# Substitutions in a minibinder against a bacterial CbrC family protein

The starting design was a 69-residue, three-helix minibinder, laid against a bacterial CbrC family protein mainly through helix 1.

Target sequence: MRTYKYFDNVKKNAVFTEQACQFCGSKNDCLEGVYFEKNNIESVCVECLAQSKTSVYIPDEIQSKIVRDRIKKVGELSITPPVAWVQSNEWPVCCDDYMKYIGEWEKTDFINQSSHEEYINYFKKLLDKKMLERIDDIETLIEDLGYDSVAYAFRCIYCNKITIVCQDY

Starting design: MSREDRKELRRMKISAYPFIVNYFRERGIDLTDDDKADLRAILREAAEEAFDEGRENFLGEVRAFFRRQ

A model of the two together, with the target as the first chain:
Amino acid sequence: MRTYKYFDNVKKNAVFTEQACQFCGSKNDCLEGVYFEKNNIESVCVECLAQSKTSVYIPDEIQSKIVRDRIKKVGELSITPPVAWVQSNEWPVCCDDYMKYIGEWEKTDFINQSSHEEYINYFKKLLDKKMLERIDDIETLIEDLGYDSVAYAFRCIYCNKITIVCQDY
Amino acid sequence: MSREDRKELRRMKISAYPFIVNYFRERGIDLTDDDKADLRAILREAAEEAFDEGRENFLGEVRAFFRRQ
């Protein structure tokens, strides 16, 4: 399986379809096509995406978060398997580069990653301040992860900081 | 509802929502926040109905509807 700068463990974390790749006909590792630049893309295998047969749509506000080497970094992100965003693309930046997606986290992930630290406090530490300010009931949010609420976990490729992006349907 | 059922239902509605938003974006239409909230409510009900009836390709149904319009 191809490795990615911005996406960890594609087999586990990407969203696949049983529909064959519409560019090469392969049935192996085909990505579901709701996040690509054109809405007539229903299936593209990871290999065809890596060859730029199509690209993932990257909104202008996500591109503008990068200061140096923007064209190269955005280009790399656009051939990275998409995250299954519940609402909109909110790909985080740290150290002037996109963070590496490491999967969806649920309550048990926060318990396991926090060791003996109180897992709610650990969860709060990983959210950006504006997102934390908008959450009325953090315990209820954590319990709803994996249903209508999602916690997308990211790791900085330079400083190893972990950031959680939350969305709800 | 089991954990597996919750994840299946989530998958059904999560993919339909961005497809529709992107359908309009390609046509130069930016939905308002109120329109997006209404859309999610509609898709939640439709996806739950499809799930309860054992329909396995909710995204395909949504695609077909919009591509016929």
């Amino acid at each position: 399986m191809r490795t990615y700068k911005y996406f960890d463990n594609v087999k586990k974390n990407a969203v696949f379809t049983e529909q064959a790749c519409q560019f090469c006909g392969s049935k192996n590792d085909c990505l579901e096509g709701v996040y690509f630049e054109k809405n007539n893309i229903e299936s593209v295998c990871v290999e065809c995406l890596a060859q730029s047969k199509t690209s993932v749509y990257i909104p202008d506000e996500i591109q503008s978060k990068i200061v140096r080497d923007r064209i190269k970094k955005v280009g790399e992100l656009s051939i990275t398997p998409p995250v299954a965003w519940v609402q909109s693309n909110e790909w985080p930046v740290c150290c002037d580069d996109y963070m590496k997606y490491i999967g969806e986290w649920e309550k048990t992930d926060f318990i396991n990653q926090s060791s003996h630290e109180e897992y709610i406090n650990y969860f709060k530490k990983l959210l950006d301040k504006k997102m934390l300010e908008r959450i009325d009931d953090i315990e209820t949010l954590i319990e709803d992860l994996g249903y209508d609420s999602v916690a997308y976990a990211f790791r900085c490729i330079y400083c190893n900081k972990i950031t959680i992006v939350c969305q709800d349907y | 509802m089991s954990r597996e059922d919750r994840k299946e239902l989530r998958r059904m509605k999560i993919s339909a929502y961005p497809f529709i938003v992107n359908y309009f974006r390609e046509r130069g239409i930016d939905l308002t926040d109120d329109d997006k909230a209404d859309l999610r409510a509609i898709l939640r009900e439709a996806a739950e109905e499809a799930f309860d009836e054992g329909r396995e390709n909710f995204l395909g149904e949504v695609r077909a509807f919009f591509r016929r319009q």

Early in helix 1, binder R3, K7, R10 and K13 formed salt bridges with target E106, E104 and D148. Further along, binder I14, P18 and F19 rested on target V86, Y35 and V34. Helix 2 reached the target's terminal Y169, and helix 3 its E32 and E42.

All structures and outcomes here were computed rather than measured, and may be mistaken. Each variant was built on and compared with the working design, the best up to that point.

## S to L at position 15, D to E at position 33

This pair was a predicted improvement on the starting design. Binder S15 had only grazed target E32 and V34, whereas leucine packed against E32 and Y35, plausibly filling space that serine left open. Position 33 had no lasting contact either way, though neither substitution was tested alone. Both were carried forward.

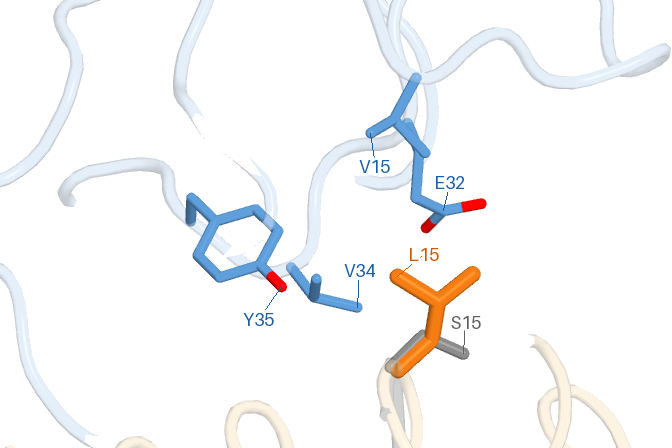
S to L at position 15 near target E32, V34 and Y35, with the old side chain gray, the new one orange and target residues blue. In every panel, a dashed line is a polar contact in that particular model; the text counts only contacts that most of the models share.

## R to L at position 10, K to I at position 13

Predicted affinity fell. Binder R10 had bridged to target E104 and hydrogen-bonded to the Y147 backbone, while K13 had paired with D148. Leucine still packed on target Y147 and isoleucine brushed Y169, but neither could supply a charge, which probably explained the loss.

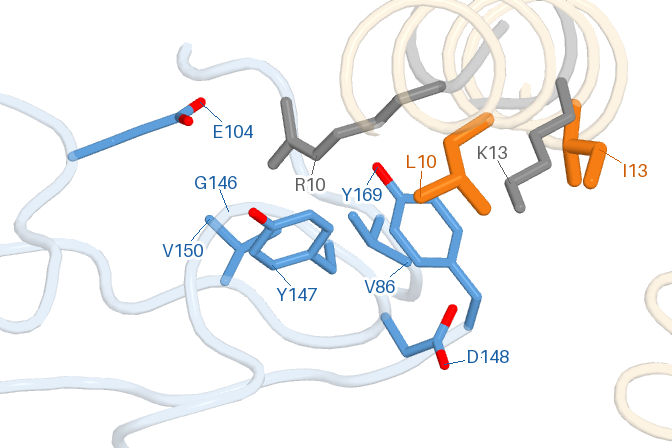
R to L at position 10 and K to I at position 13, with target E104, Y147, D148 and Y169.

## L to A at position 43, R to L at position 44

The model flagged a possible affinity loss. Binder L43 had hardly reached target Y169, but R44 had formed a salt bridge with D148. Neither replacement held a contact, and binder K13 lost its own D148 bridge, suggesting that this acid favored basic partners.

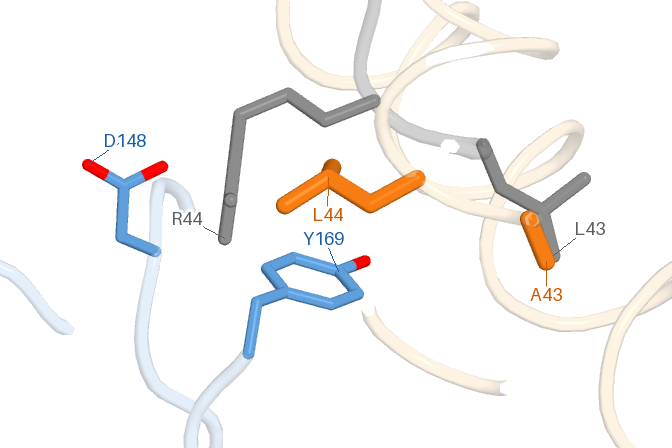
L to A at position 43 and R to L at position 44, with target D148 and Y169.

## P to A at position 18

This variant was expected to bind more strongly. Proline had packed on target Y35, and alanine touched both Y35 and V34. It also restored a backbone NH within helix 1, which may have let the helix settle against that loop. The substitution joined the working design.

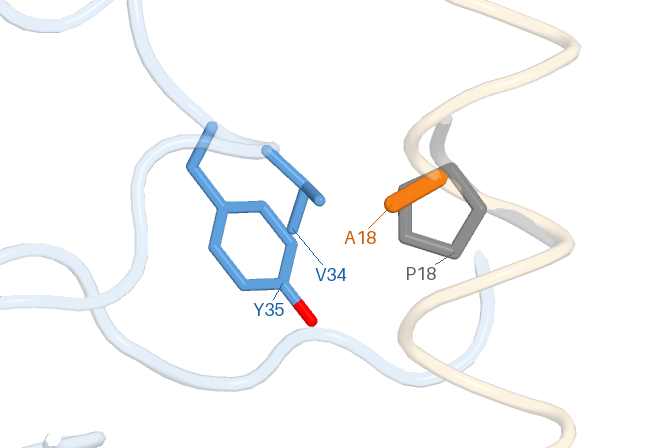
P to A at position 18, beside target V34 and Y35.

## R to K at position 11, I to T at position 14

Predicted binding went up. Binder K11 gave up the arginine's hydrogen bond to the target F16 backbone, and T14 packed on V86 as isoleucine had. Binder R10 regained a hydrogen bond to the target Y147 backbone, but the contacts offered no clear explanation overall. Both substitutions were kept.

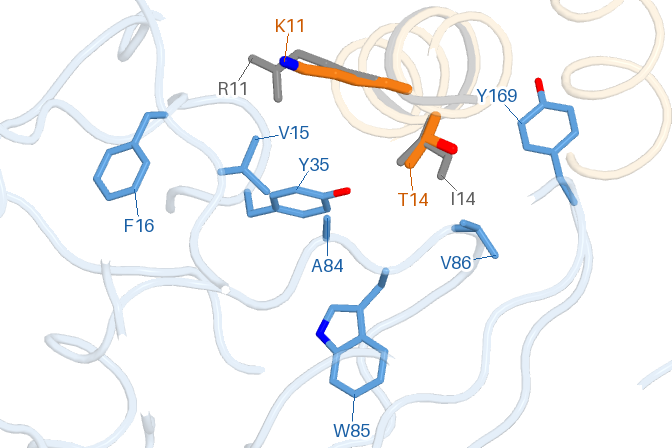
R to K at position 11 and I to T at position 14, with target F16 and V86.

## Y to L at position 23, F to L at position 51

The prediction showed no real change. Binder L23 packed on target N39 as tyrosine had, so the ring seemed dispensable, and position 51 stayed off the interface. As with any tie, the working design stood.

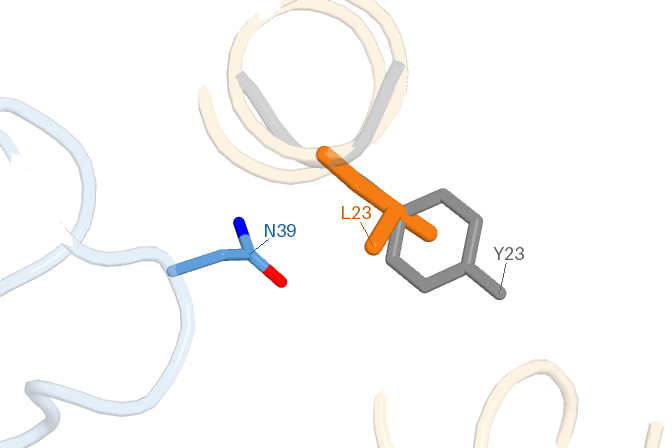
Y to L at position 23, beside target N39.

## E to A at position 45

Computed affinity stayed about level. Neither side chain at this helix 2 position engaged the target, although binder N22 lost a hydrogen bond to the target V34 backbone.

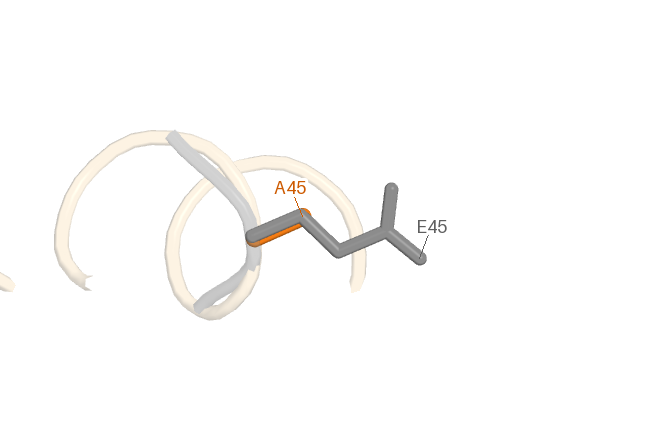
E to A at position 45, with no target residue close enough to draw.

## D to E at position 35, D to A at position 52

The model marked this pair as probably neutral. Both helix 2 positions lacked stable target contacts before and after, so lengthening one acid and removing the other apparently mattered little.

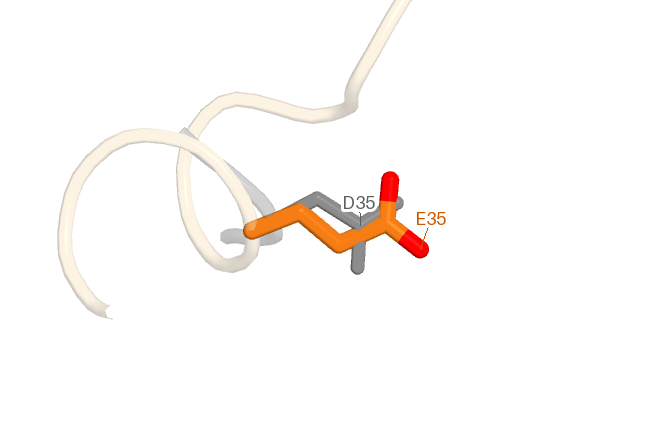
D to E at position 35, with no target residue close enough to draw.

## K to R at position 13, L to T at position 15

Weaker binding was expected here. Binder R13 preserved the lysine's contacts with target D148 and Y169. T15, however, traded the leucine's packing on target V15 and E32 for V34. A shorter, polar residue at 15 was the likelier cause, consistent with the earlier serine, though it was not isolated.

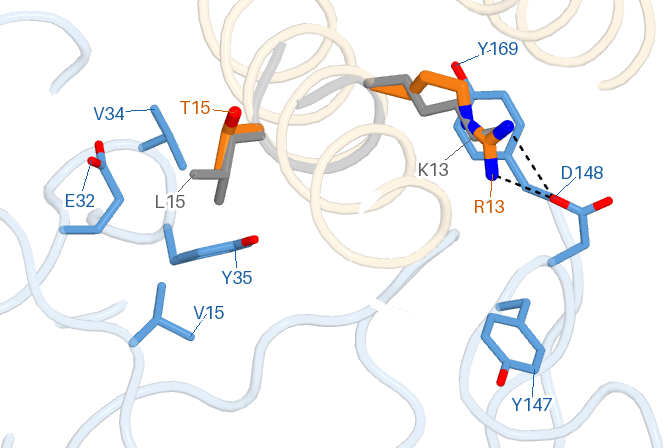
K to R at position 13 and L to T at position 15, with target V15, E32, V34, D148 and Y169.

## Y to L at position 23, D to V at position 30

Modelled binding stayed roughly put. Leucine again took over the tyrosine's packing on target N39, and binder loop position 30 held no contact as aspartate or valine.

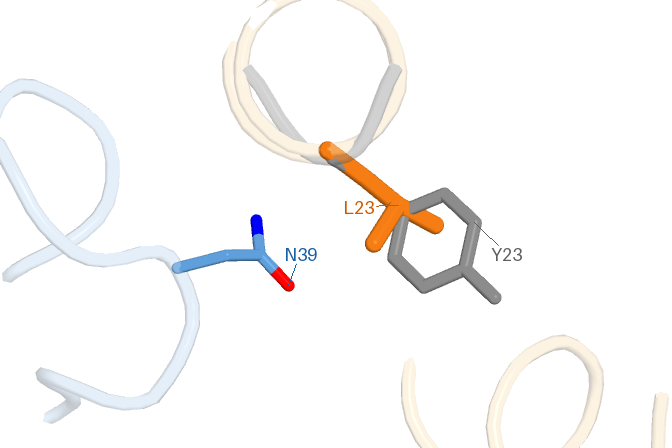
Y to L at position 23, with target N39.

## I to V at position 20, F to L at position 51

This pair scored as a predicted tie. Both binder residues shrank while staying hydrophobic, and neither engaged the target. A new salt bridge from binder R6 to target D144 brought no evident benefit.

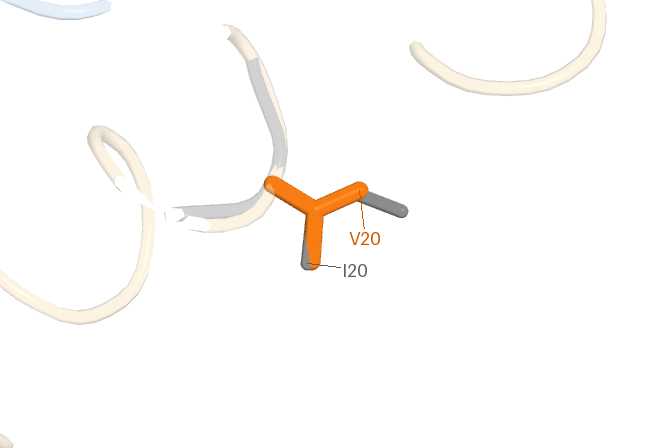
I to V at position 20, with no target residue close enough to draw.

## K to M at position 7, R to E at position 25

Predicted affinity fell sharply. Binder K7 had bridged to target E106 and packed on G146, while R25 had hydrogen-bonded to the E37 backbone and rested on Y57. Both replacements lost contact, and binder Y17, F19 and N22 shed interactions too. Helix 1 may have lost an anchor at each end, with the new glutamate possibly repelled by target E37.

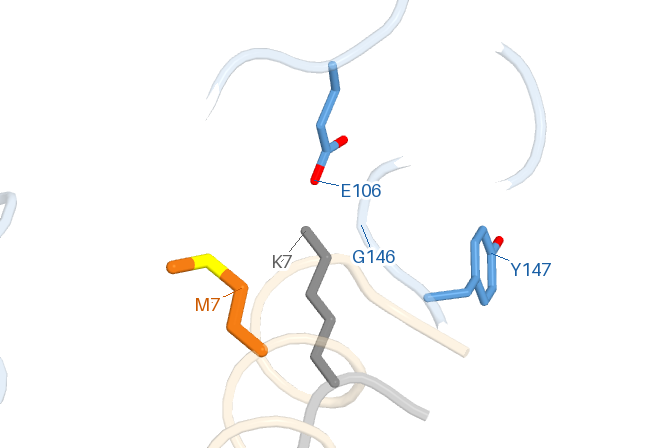
K to M at position 7, with target E106, G146 and Y147.

## L to M at position 43, R to M at position 67

The model indicated little effect on affinity. Binder position 43 still only skimmed target Y169. M67 packed on target N39, replacing the arginine's hydrogen bond to that backbone and its E42 salt bridge. That bridge seemed expendable, perhaps because binder R63 also paired with E42.

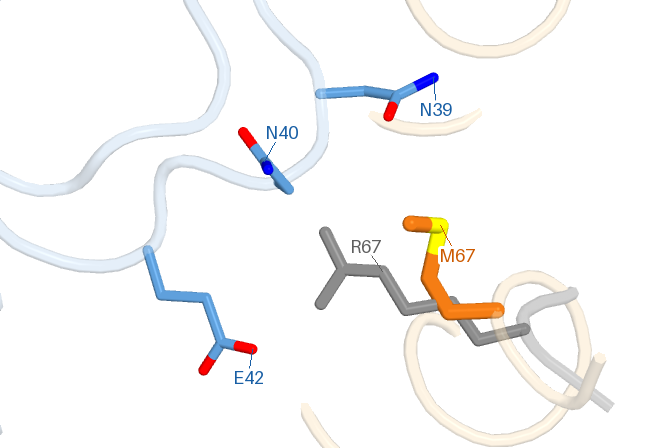
R to M at position 67, with target N39, N40 and E42.

## R to Y at position 10, A to L at position 18

This variant was expected to bind more weakly. Binder Y10 hydrogen-bonded to target D148 but lacked the arginine's E104 bridge and packing on V86 and V150; binder K13 also lost its D148 bridge. L18 touched target V34 and Y35 as alanine had. Losing arginine seemed the likelier cause, though crowding at 18 remained possible.

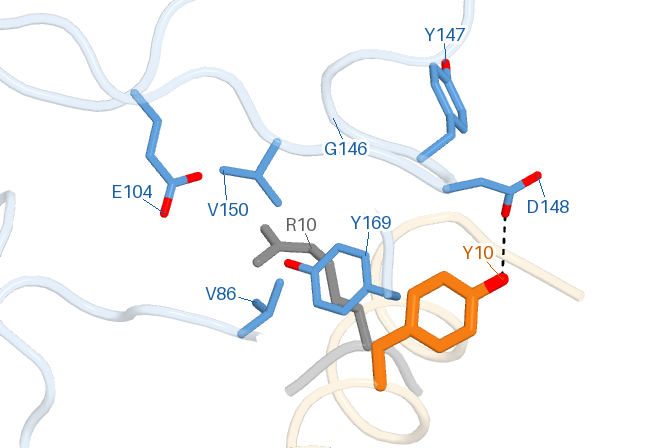
R to Y at position 10, with target V86, E104, Y147, D148 and V150.

## L to F at position 59, R to Q at position 63

Computed binding went down. Binder F59 added target E32 to the leucine's V34 contact, but Q63 only grazed E32, where arginine had bridged both E32 and E42. Extra packing apparently could not replace that charge, although the bulkier ring may itself have contributed.

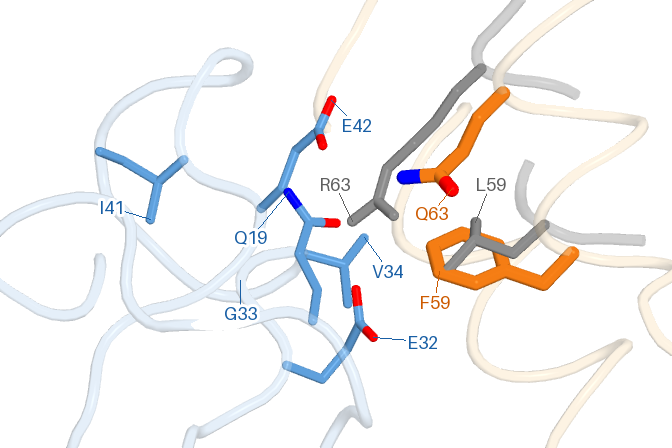
L to F at position 59 and R to Q at position 63, with target E32, V34 and E42.

## I to Y at position 42

The predicted result matched the working design closely. Neither side chain at this binder position engaged the target, and contacts around target N39 reshuffled to no apparent effect.

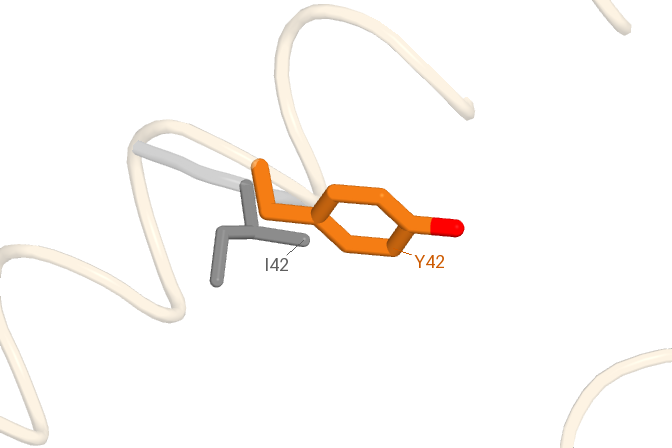
I to Y at position 42, with no target residue close enough to draw.

## L to M at position 43

Modelled affinity again held about level. Methionine, like leucine, made only glancing contact with target Y169, so this binder position appeared peripheral.

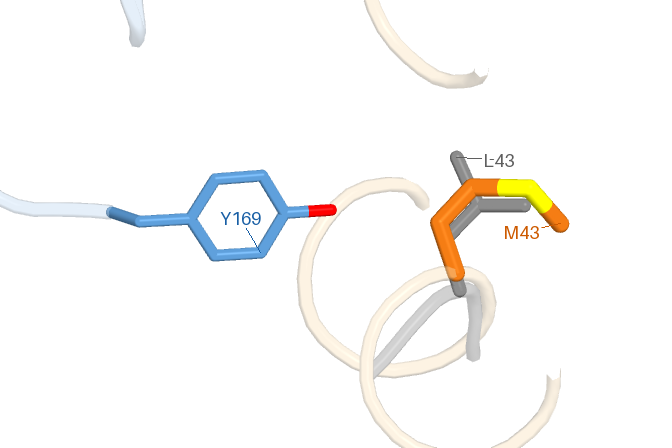
L to M at position 43, near target Y169.

## The final design and what the target favored

The best design carried R to K at position 11, I to T at position 14, S to L at position 15, P to A at position 18 and D to E at position 33. It was predicted to bind far better than the start, with a confidently modelled interface.

Final design: MSREDRKELRKMKTLAYAFIVNYFRERGIDLTEDDKADLRAILREAAEEAFDEGRENFLGEVRAFFRRQ

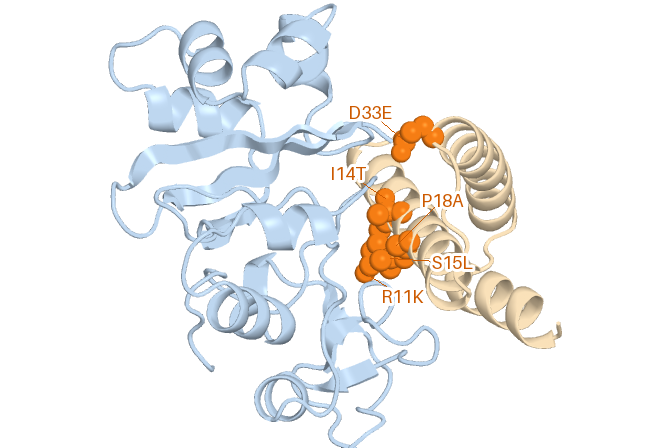
The whole final complex, with the target pale blue, the binder pale orange and side chains that differ from the start as orange spheres.

The predictions favored positive side chains facing the target's acids: binder K7 at E106, R10 at E104, K13 and R44 at D148, and R63 between E32 and E42. Binder R25 added a hydrogen bond to the target E37 backbone. Every variant that removed one of these charges fared worse, though always alongside a second substitution. Binder R67 was more forgiving.

In the middle of helix 1, the models favored leucine at 15 against target V15 and E32, and alanine at 18 against V34 and Y35. Threonine sufficed at 14 against target V86, while binder positions 23 and 43, and those tried away from the interface, accepted substitutions without gain. The predictions argued against proline at 18, short polar residues at 15, and neutral or acidic replacements for the basic anchors.